Engineer: The target is phosphoglycolate phosphatase from Myxococcia: MAEIKAIAFDFDGVVLENAHVKTEAFVELFAEYGAEAQARVKAHHLDNLGISRFKKFAWIYDNVLHEPLSEEQSKALGERFSALALDKVLAAPFVTGAREALTALVAHCPMFVVSGTPQEELDLIVDRRDLRSSFREVHGSPREKPVILADLLQRYKLSRDELLFIGDGMSDYKAAVAVGVEFLARDTPDLHDQWVSLEVELRPDLRTLVDVVRGWGRV

The starting binder is a nanobody: QVQLVESGGGLVQAGGSLRLSCAASGSDFIVLKVGWYRQAPGKQRELVATIFRGGGTTYADSVKGRFTISRDNAKNTVYLQMNSLKPEDTAVYYCRHVVRINGEREEYWGQGTQVTVSS

The predicted pose of the binder on its target:
Amino acid sequence: MAEIKAIAFDFDGVVLENAHVKTEAFVELFAEYGAEAQARVKAHHLDNLGISRFKKFAWIYDNVLHEPLSEEQSKALGERFSALALDKVLAAPFVTGAREALTALVAHCPMFVVSGTPQEELDLIVDRRDLRSSFREVHGSPREKPVILADLLQRYKLSRDELLFIGDGMSDYKAAVAVGVEFLARDTPDLHDQWVSLEVELRPDLRTLVDVVRGWGRV
Amino acid sequence: QVQLVESGGGLVQAGGSLRLSCAASGSDFIVLKVGWYRQAPGKQRELVATIFRGGGTTYADSVKGRFTISRDNAKNTVYLQMNSLKPEDTAVYYCRHVVRINGEREEYWGQGTQVTVSS
Repeated sequence: MAEIKAIAFDFDGVVLENAHVKTEAFVELFAEYGAEAQARVKAHHLDNLGISRFKKFAWIYDNVLHEPLSEEQSKALGERFSALALDKVLAAPFVTGAREALTALVAHCPMFVVSGTPQEELDLIVDRRDLRSSFREVHGSPREKPVILADLLQRYKLSRDELLFIGDGMSDYKAAVAVGVEFLARDTPDLHDQWVSLEVELRPDLRTLVDVVRGWGRV
Repeated sequence: QVQLVESGGGLVQAGGSLRLSCAASGSDFIVLKVGWYRQAPGKQRELVATIFRGGGTTYADSVKGRFTISRDNAKNTVYLQMNSLKPEDTAVYYCRHVVRINGEREEYWGQGTQVTVSS
């Protein structure tokens, strides 16, 4: 009853070190204009998180490049940004210990991806990084994480204390709480104080994940 | 219902050691985490150490390197090994279990055990 019998992983920042991919891709999009332009692009992007990339493109062309931007050019930039973000994810290193943990655990319990990444992009990344054999199922957006977790409990006939969700974000934690499944935080500097305040179990990486899973429920 | 039995307190000279125990018993429950807390006279209760379900531990800054929280799965018991004790460690020590029972999170406290560190 107290044993972990299945593991769900958020992907970005848990399996791959790609938490800042959007910033890097946005900056690289303007590499041909030189480092000064890229610095101004980065500053504007960081000051305007959550704003449409197309509004940011318009601002950059007006204020950094001083060039007109047609609707066609804006759409092409958007497509290029999407491709660059994917390239950076495909090149990202694994979180320390992630490959080793996946290899060690695959024969012992079913593992799943539960990610906010769009399904088609997630499938491509999982295939290109040679991770498909590690995961019984791979779930991305638009499906919501709580819905996916509840569905996994039902289909695999798991009690809530038998499914461990590993995430690096507050949305992951909230999904785990909403469904009532077990949660392990992959710690990062930005969220460390929040994890401590919430008294959430945390690890800096996945080097000890096998030991965590095998010892789970032992007090 | 979960019952907690704390033991191992007592009087010890500064620089000495004590080992506190907190044994849990009761019907069908799952321990999610265990914390040791202490309350000195005239002060608020403070968290000393936590052991989580996956084996992770945390410590208050005032006890890091001197205290070790651990568990014995076979005995359903959590320990607090207290080394290099100081007079300021004098307090009533409480264990707190956060558990899942019948699908609900519940917390249980021990009745406390006195630790007195003499100069």

Where does it sit?

Analyst: Numbering each chain sequentially, without an antibody scheme, the binder's CDR2 lies along target residues Glu199 to Arg203. CDR1 and the framework reach the target's C-terminal tail, and CDR3 meets its Glu182 and Glu199. All structures and binding outcomes here are computational estimates and have not been measured. Each design is compared with the parent sequence, the best so far.

Engineer: Binder Phe52 packs against target Glu199, Val200 and Glu201, and binder Gly54 hydrogen-bonds through its backbone to Glu201 and Arg203. Does F52N+G54S tend to improve or spoil binding?

Analyst: It is predicted to spoil it badly, and no reliable pose emerges. Losing the ring or crowding the glycine's position could each be responsible.

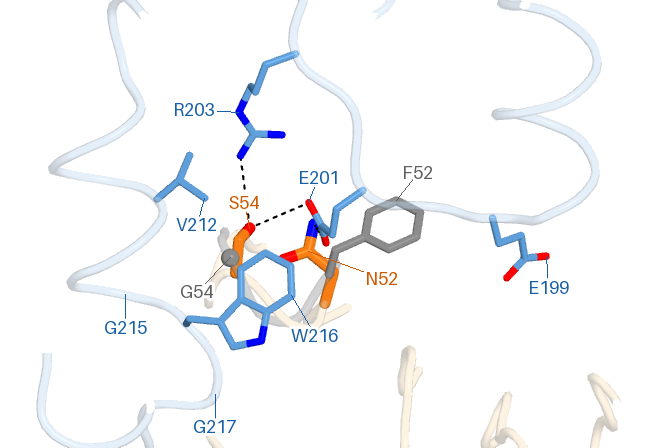
F52N+G54S near target Glu199, Glu201 and Arg203, with old side chains gray, new ones orange and target residues blue. Each close-up shows one of several predicted models, with close polar atoms joined by dashes; only those that persist from model to model count as bonds in the text.

Engineer: Binder Ile30 grazes target Asp161, and binder Gly103 in CDR3 has no steady contact. What happens with I30R+G103D?

Analyst: Predicted binding increases, and this becomes the parent sequence. Arg30 rests against target Ala2 and forms a salt bridge with Asp161, while Asp103 forms one with target Arg160. Matching these charges plausibly helps, though neither substitution can take the credit alone.

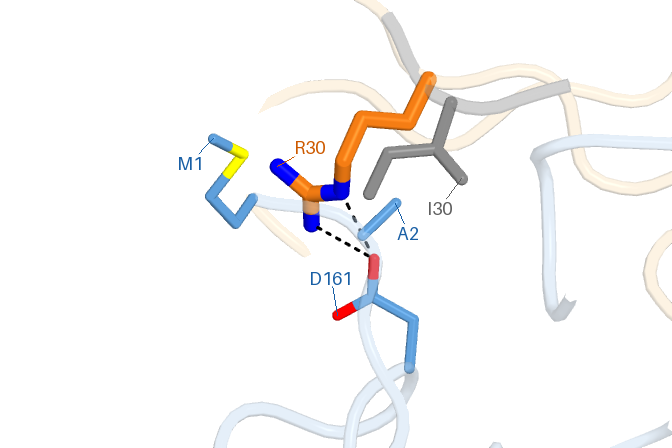
I30R beside target Met1, Ala2 and Asp161.

Engineer: Binder Phe52 covers target Glu199 to Glu201, and the backbone of binder Gly56 bonds to Glu201. If only improvements qualify, does F52M+G56Y?

Analyst: It doesn't; predicted binding falls sharply. Tyr56 keeps the backbone bond and adds packing with target Leu202, but Met52 no longer packs against Glu201, and binder Lys33 loses its bond to the Glu199 backbone. A flexible methionine may be a poor replacement for a flat ring.

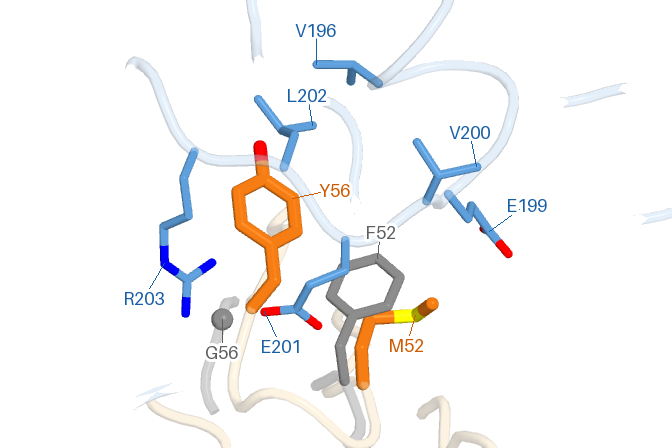
F52M+G56Y along target Glu199 to Arg203.

Engineer: F52Y keeps the binder's ring at that spot. Which binds more tightly, this design or the parent sequence?

Analyst: The parent sequence, by a wide predicted margin. Tyr52 still packs against target Val200 and Glu201, though not Glu199. The only chemical difference is a hydroxyl, which may be hard to accommodate here.

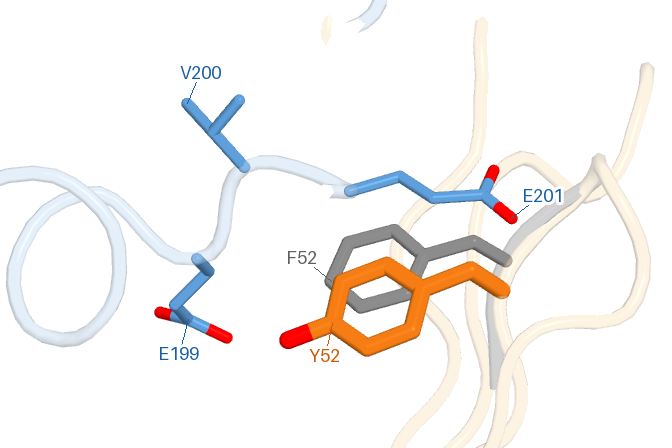
F52Y against target Glu199, Val200 and Glu201.

Engineer: G54V alone replaces the binder glycine that bonds to target Glu201 and Arg203. Is the effect on affinity positive, negative or null?

Analyst: Strongly negative in the prediction, with no dependable pose. Glycine fits tight spaces and adopts backbone angles that other residues resist, and this turn probably needs one of those properties.

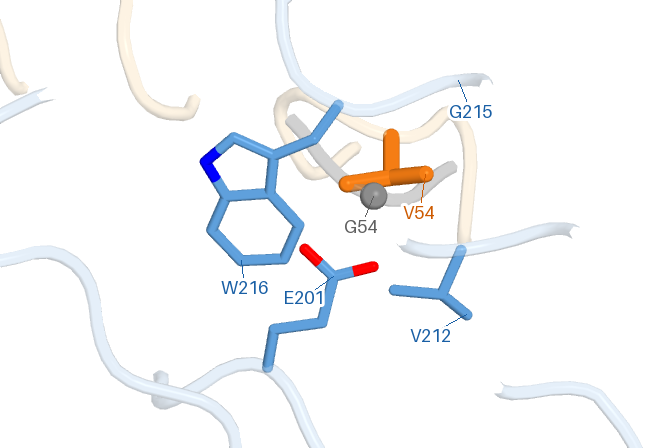
G54V near target Glu201, Val212, Gly215 and Trp216.

Engineer: Binder Thr58, at the end of CDR2, makes no lasting contact. Does T58M help or hurt?

Analyst: It is predicted to help, and it is carried forward. Met58 reaches target Val196 and Leu202, while some binder contacts with the target's tail drop away. The longer nonpolar side chain likely covers a hydrophobic patch that threonine cannot reach.

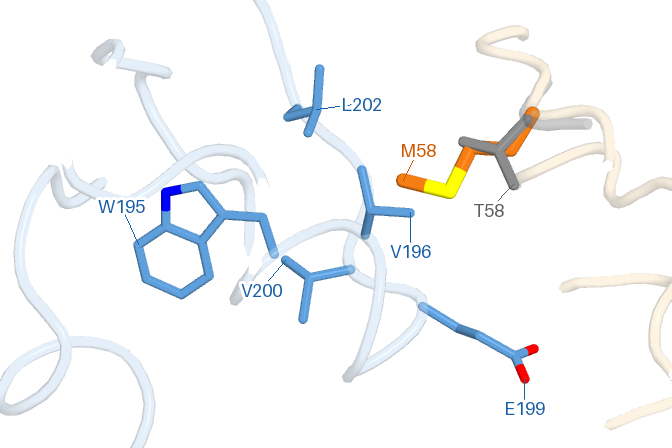
T58M near target Val196, Glu199 and Leu202.

Engineer: Binder Asp28 in CDR1 also has no steady partner. What does D28S do?

Analyst: Predicted binding decreases. Ser28 makes no steady contact either. Elsewhere, packing is lost between binder Val31 and target Trp216, and between binder Leu47 and target Glu199, but nothing at position 28 explains the result.

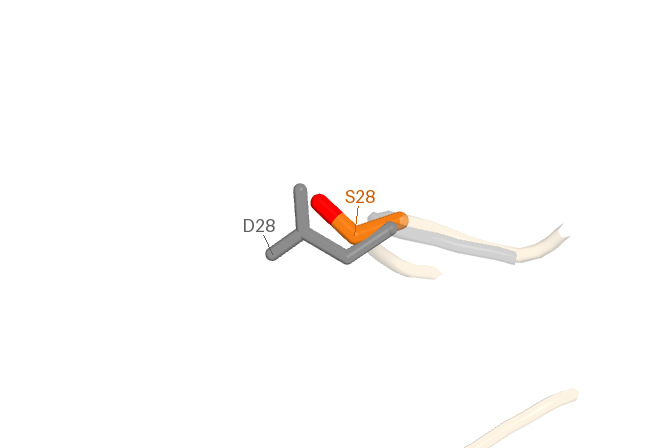
D28S, with the old binder laid onto the new pose and no target residue close enough to draw.

Engineer: G56D changes a binder glycine whose backbone bonds to target Glu201. Does it qualify as an improvement?

Analyst: No; predicted binding drops steeply, and no credible pose is found. Aspartate may strain the turn or bring unwelcome negative charge close to Glu201.

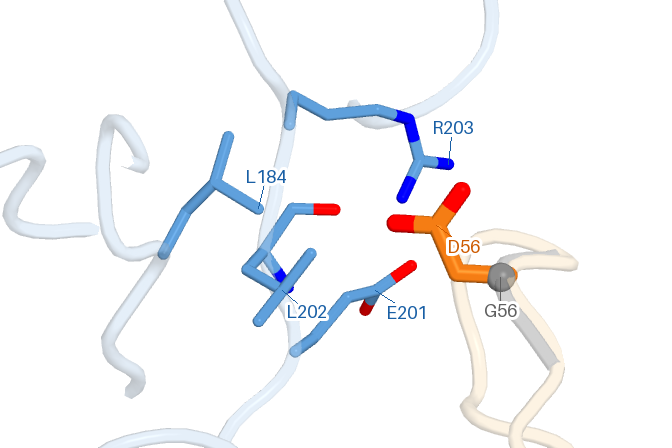
G56D laid onto the earlier design's pose, near target Glu201, Leu202 and Arg203.

Engineer: Binder Leu32 brushes target Asp161, Glu182 and Trp216, and binder Thr57 has no steady contact. How does L32V+T57L compare with the parent sequence?

Analyst: It is predicted to bind more tightly and becomes the new parent sequence. Val32 only skims Glu182, and Leu57 finds no partner. However, binder Arg53 gains a salt bridge with target Asp161, and framework Arg71 and Asn73 regain contacts with the target's tail. The benefit may be indirect, through how the loops settle.

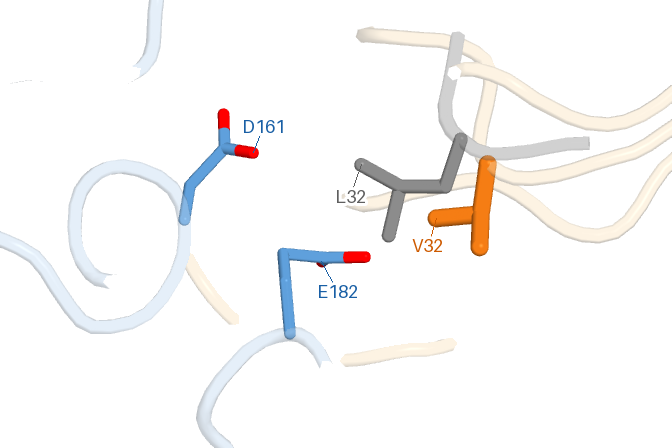
L32V near target Asp161 and Glu182.

Engineer: Binder Met58 now packs against target Val196 and Glu199, and binder Arg105 forms a salt bridge with target Glu182. What is the effect of M58N+R105I?

Analyst: Strongly negative, as modelled. Neither new residue holds a contact, and binder Arg53 loses its bridge to target Asp161. Giving up nonpolar packing and a charge pair together probably accounts for it.

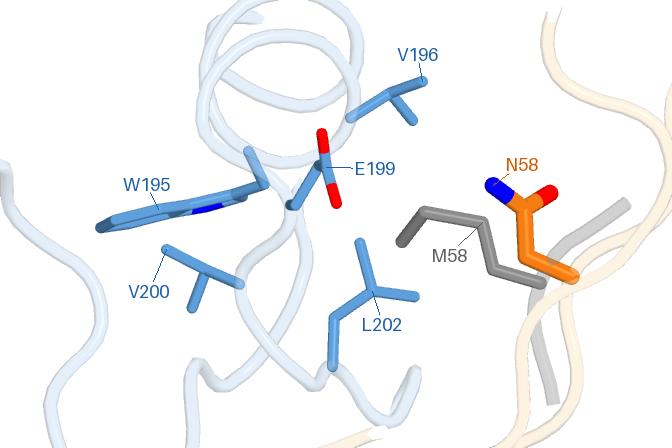
M58N near target Val196, Glu199 and Leu202.

Engineer: Binder Asp28 still has no partner, while binder Arg30 pairs with target Asp161. Does D28S+R30I improve or spoil binding?

Analyst: It is predicted to improve it, and both substitutions are kept. Ser28 makes no steady contact, and the restored Ile30 only grazes target Ala2 and Asp161, so the contacts don't explain the gain. The Arg30 bridge appears dispensable. Since D28S alone scored poorly on an earlier parent sequence, its effect may depend on its neighbors.

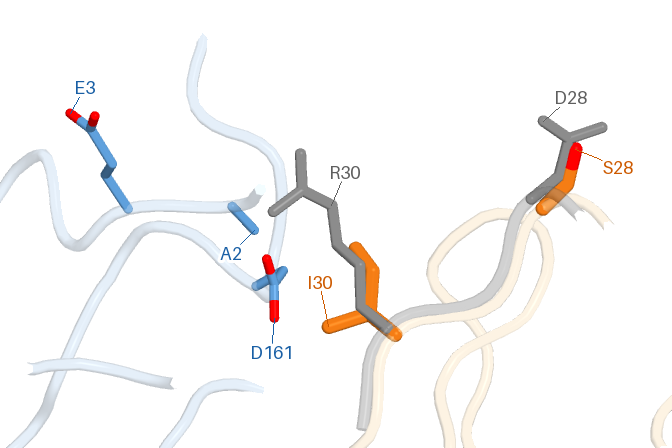
D28S+R30I near target Ala2, Glu3 and Asp161.

Engineer: Binder Phe52 still lies across target Glu199 to Glu201, with binder Gly54 bonded to Glu201 and Arg203. What happens with F52Y+G54R?

Analyst: Predicted binding decreases greatly, and the pose shifts. Arg54 reaches target Ile4 and Val212 and keeps its backbone bond to Arg203, but not to Glu201. Tyr52 packs only against Glu201, and binder Tyr37 and Leu47 let go of Glu199. Making room for arginine may displace the loop, though F52Y was already costly alone.

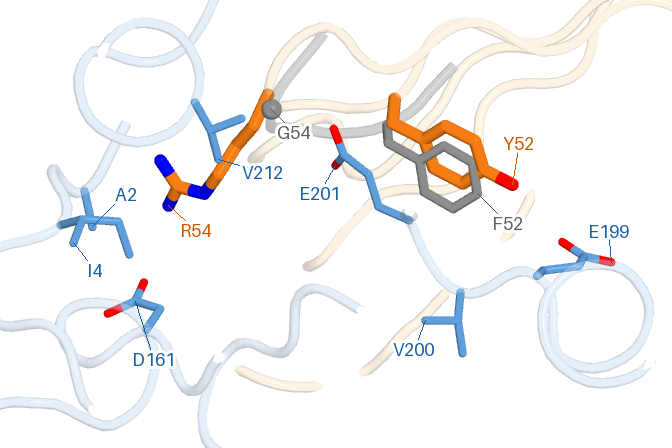
F52Y+G54R near target Ile4, Glu199, Glu201 and Val212.

Engineer: Binder Gly55 also offers its backbone to target Glu201. Does G55K make the cut?

Analyst: It doesn't; predicted binding goes down. The backbone bond disappears, and binder Arg53 and Asn73 lose hydrogen bonds to the target's tail. Any side chain here may disturb the turn, and Lys55 additionally puts positive charge near target Arg218.

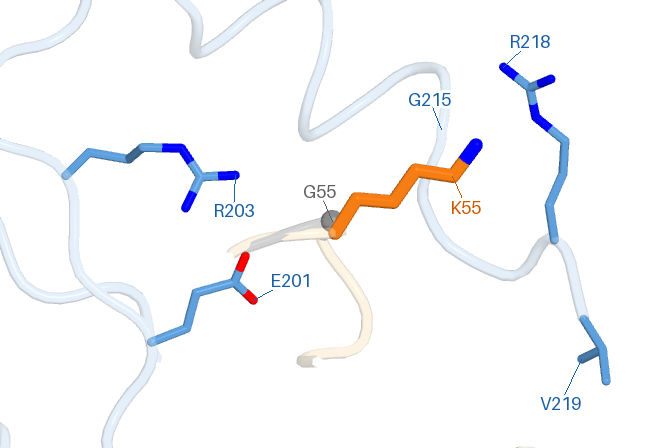
G55K near target Glu201, Arg203 and Arg218.

Engineer: Binder Ile30 lightly touches target Ala2 and Asp161, and Phe52 has its usual packing. Which binds better, I30S+F52Y or the parent sequence?

Analyst: The parent sequence is predicted to, by far. Ser30 just brushes Asp161. Tyr52 keeps the packing with target Glu199 to Glu201 and even bonds to the Glu199 backbone, so the contacts don't account for the loss. Still, every design with Tyr52 so far fares poorly, which points to the hydroxyl.

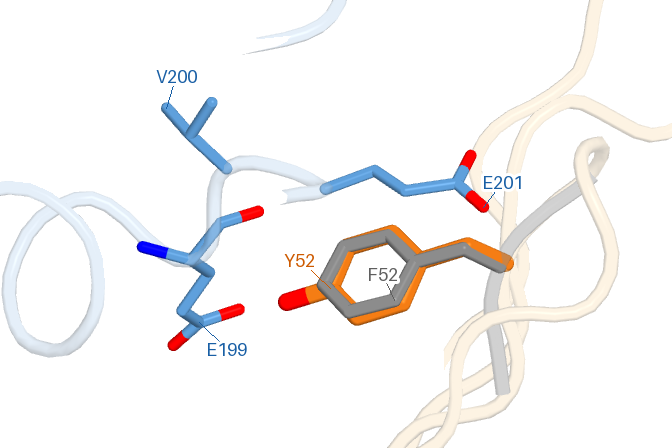
F52Y beside target Glu199, Val200 and Glu201.

Engineer: G55N+G56D replaces neighboring binder glycines that bond to target Glu201. Positive, negative or null?

Analyst: The predicted effect is negative. Asn55 loses its backbone bond, while Asp56 keeps its own and forms a salt bridge with target Arg203. Aspartate can therefore find a partner in this setting, but that apparently doesn't make up for losing the glycines.

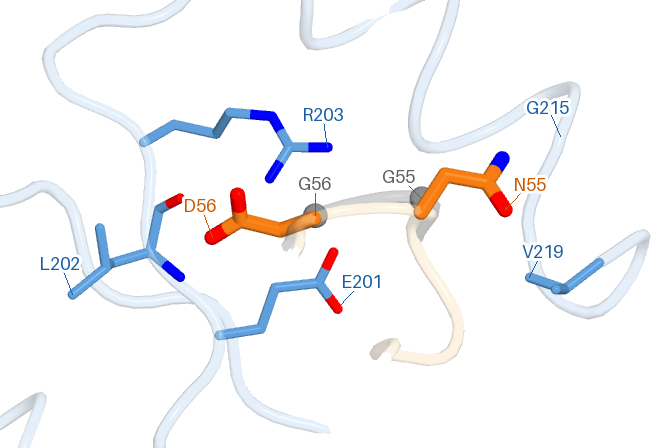
G55N+G56D near target Glu201, Leu202 and Arg203.

Engineer: Does G55P+G56S, at the same binder glycines, improve or spoil binding?

Analyst: It is expected to spoil it severely. Ser56 hydrogen-bonds to target Glu201 and Arg203, but Pro55 loses the backbone bond, and binder Arg53 loses its bridge to target Asp161. Proline has no backbone NH to donate and restricts the chain, which probably suits this turn poorly.

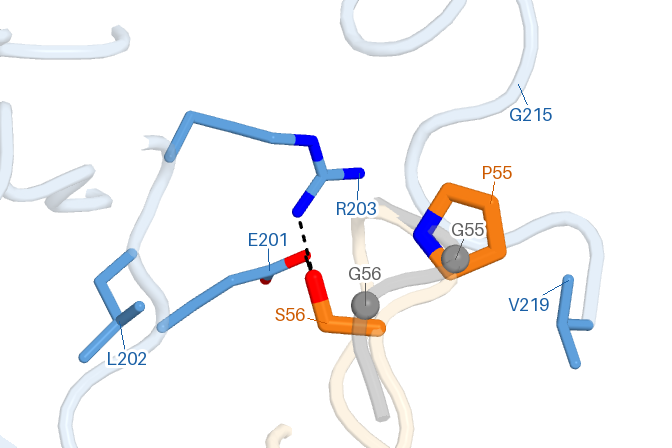
G55P+G56S near target Glu201, Arg203 and Gly215.

Engineer: Binder Met58 rests on target Val196 and Glu199, and binder Glu104 pairs with target Arg160. What happens with M58A+E104D?

Analyst: Computed binding decreases. Asp104 preserves the salt bridge, whereas Ala58 has no steady contact. Lost methionine packing is the likelier cause, since threonine and asparagine also fail to reach the target from there.

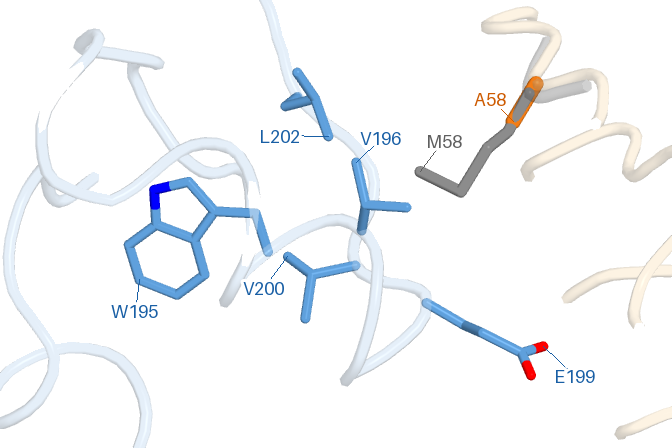
M58A near target Val196, Glu199 and Leu202.

Engineer: Binder Thr50 grazes target Glu199. Binder Arg53 bridges to target Asp161 and Glu182, packs against Trp216 and bonds backbone to backbone with Gly217. Does T50S+R53Y qualify as a gain?

Analyst: No; predicted binding falls a long way. Ser50 has no steady contact. Tyr53 keeps the Trp216 packing and the Gly217 bond but cannot form salt bridges, and binder Glu104 loses its bridge to target Arg160. This acidic spot probably needs a positive charge, though T50S may contribute.

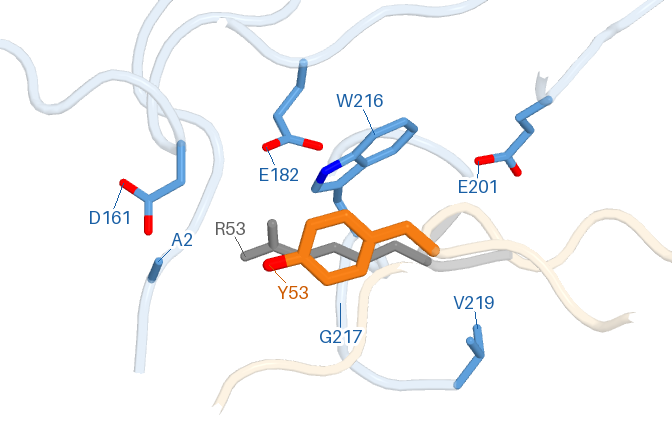
R53Y near target Asp161, Glu182, Trp216 and Gly217.

Engineer: Which design is best overall?

Analyst: The one carrying D28S+L32V+T57L+T58M+G103D, with Ile30 restored. It is predicted to bind far better than the start, with a confidently modelled interface.

Its sequence is: QVQLVESGGGLVQAGGSLRLSCAASGSSFIVVKVGWYRQAPGKQRELVATIFRGGGLMYADSVKGRFTISRDNAKNTVYLQMNSLKPEDTAVYYCRHVVRINDEREEYWGQGTQVTVSS

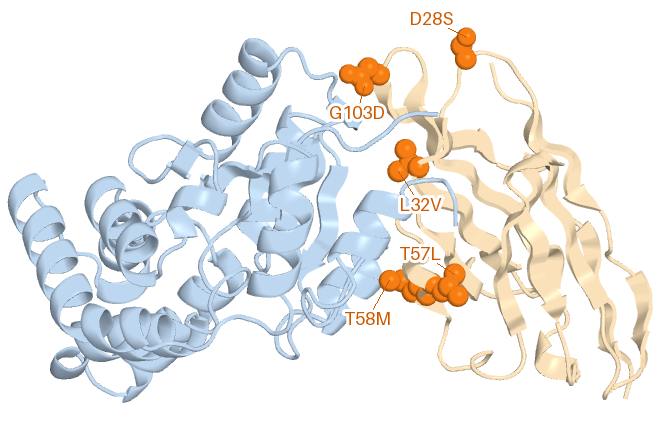
The whole final complex, with the target pale blue, the binder pale orange and side chains that differ from the start as orange spheres.

Engineer: So what does this target want from a binder?

Analyst: The predictions favor a CDR2 that fits closely along target Glu199 to Arg203, with phenylalanine at binder position 52 and glycines at 54, 55 and 56 making backbone hydrogen bonds. They also favor a long nonpolar residue at 58, where methionine reaches target Val196.

Around that core, they favor matched charges: binder Arg53, Arg100 and Arg105 at the target's Asp161 and Glu182 patch, and binder Asp103 and Glu104 at its Arg160. Binder Lys33, Tyr37, Leu47 and Arg96 surround target Glu199, while Arg71 and Asn73 hold the target's tail, although these roles rest on modelled contacts alone.

The predictions argue against tyrosine at binder position 52, side chains in the glycine turn, short residues at 58 and removing the charge at 53 or 105. Even a new salt bridge or hydrogen bond does not appear to repay disturbing the CDR2 core.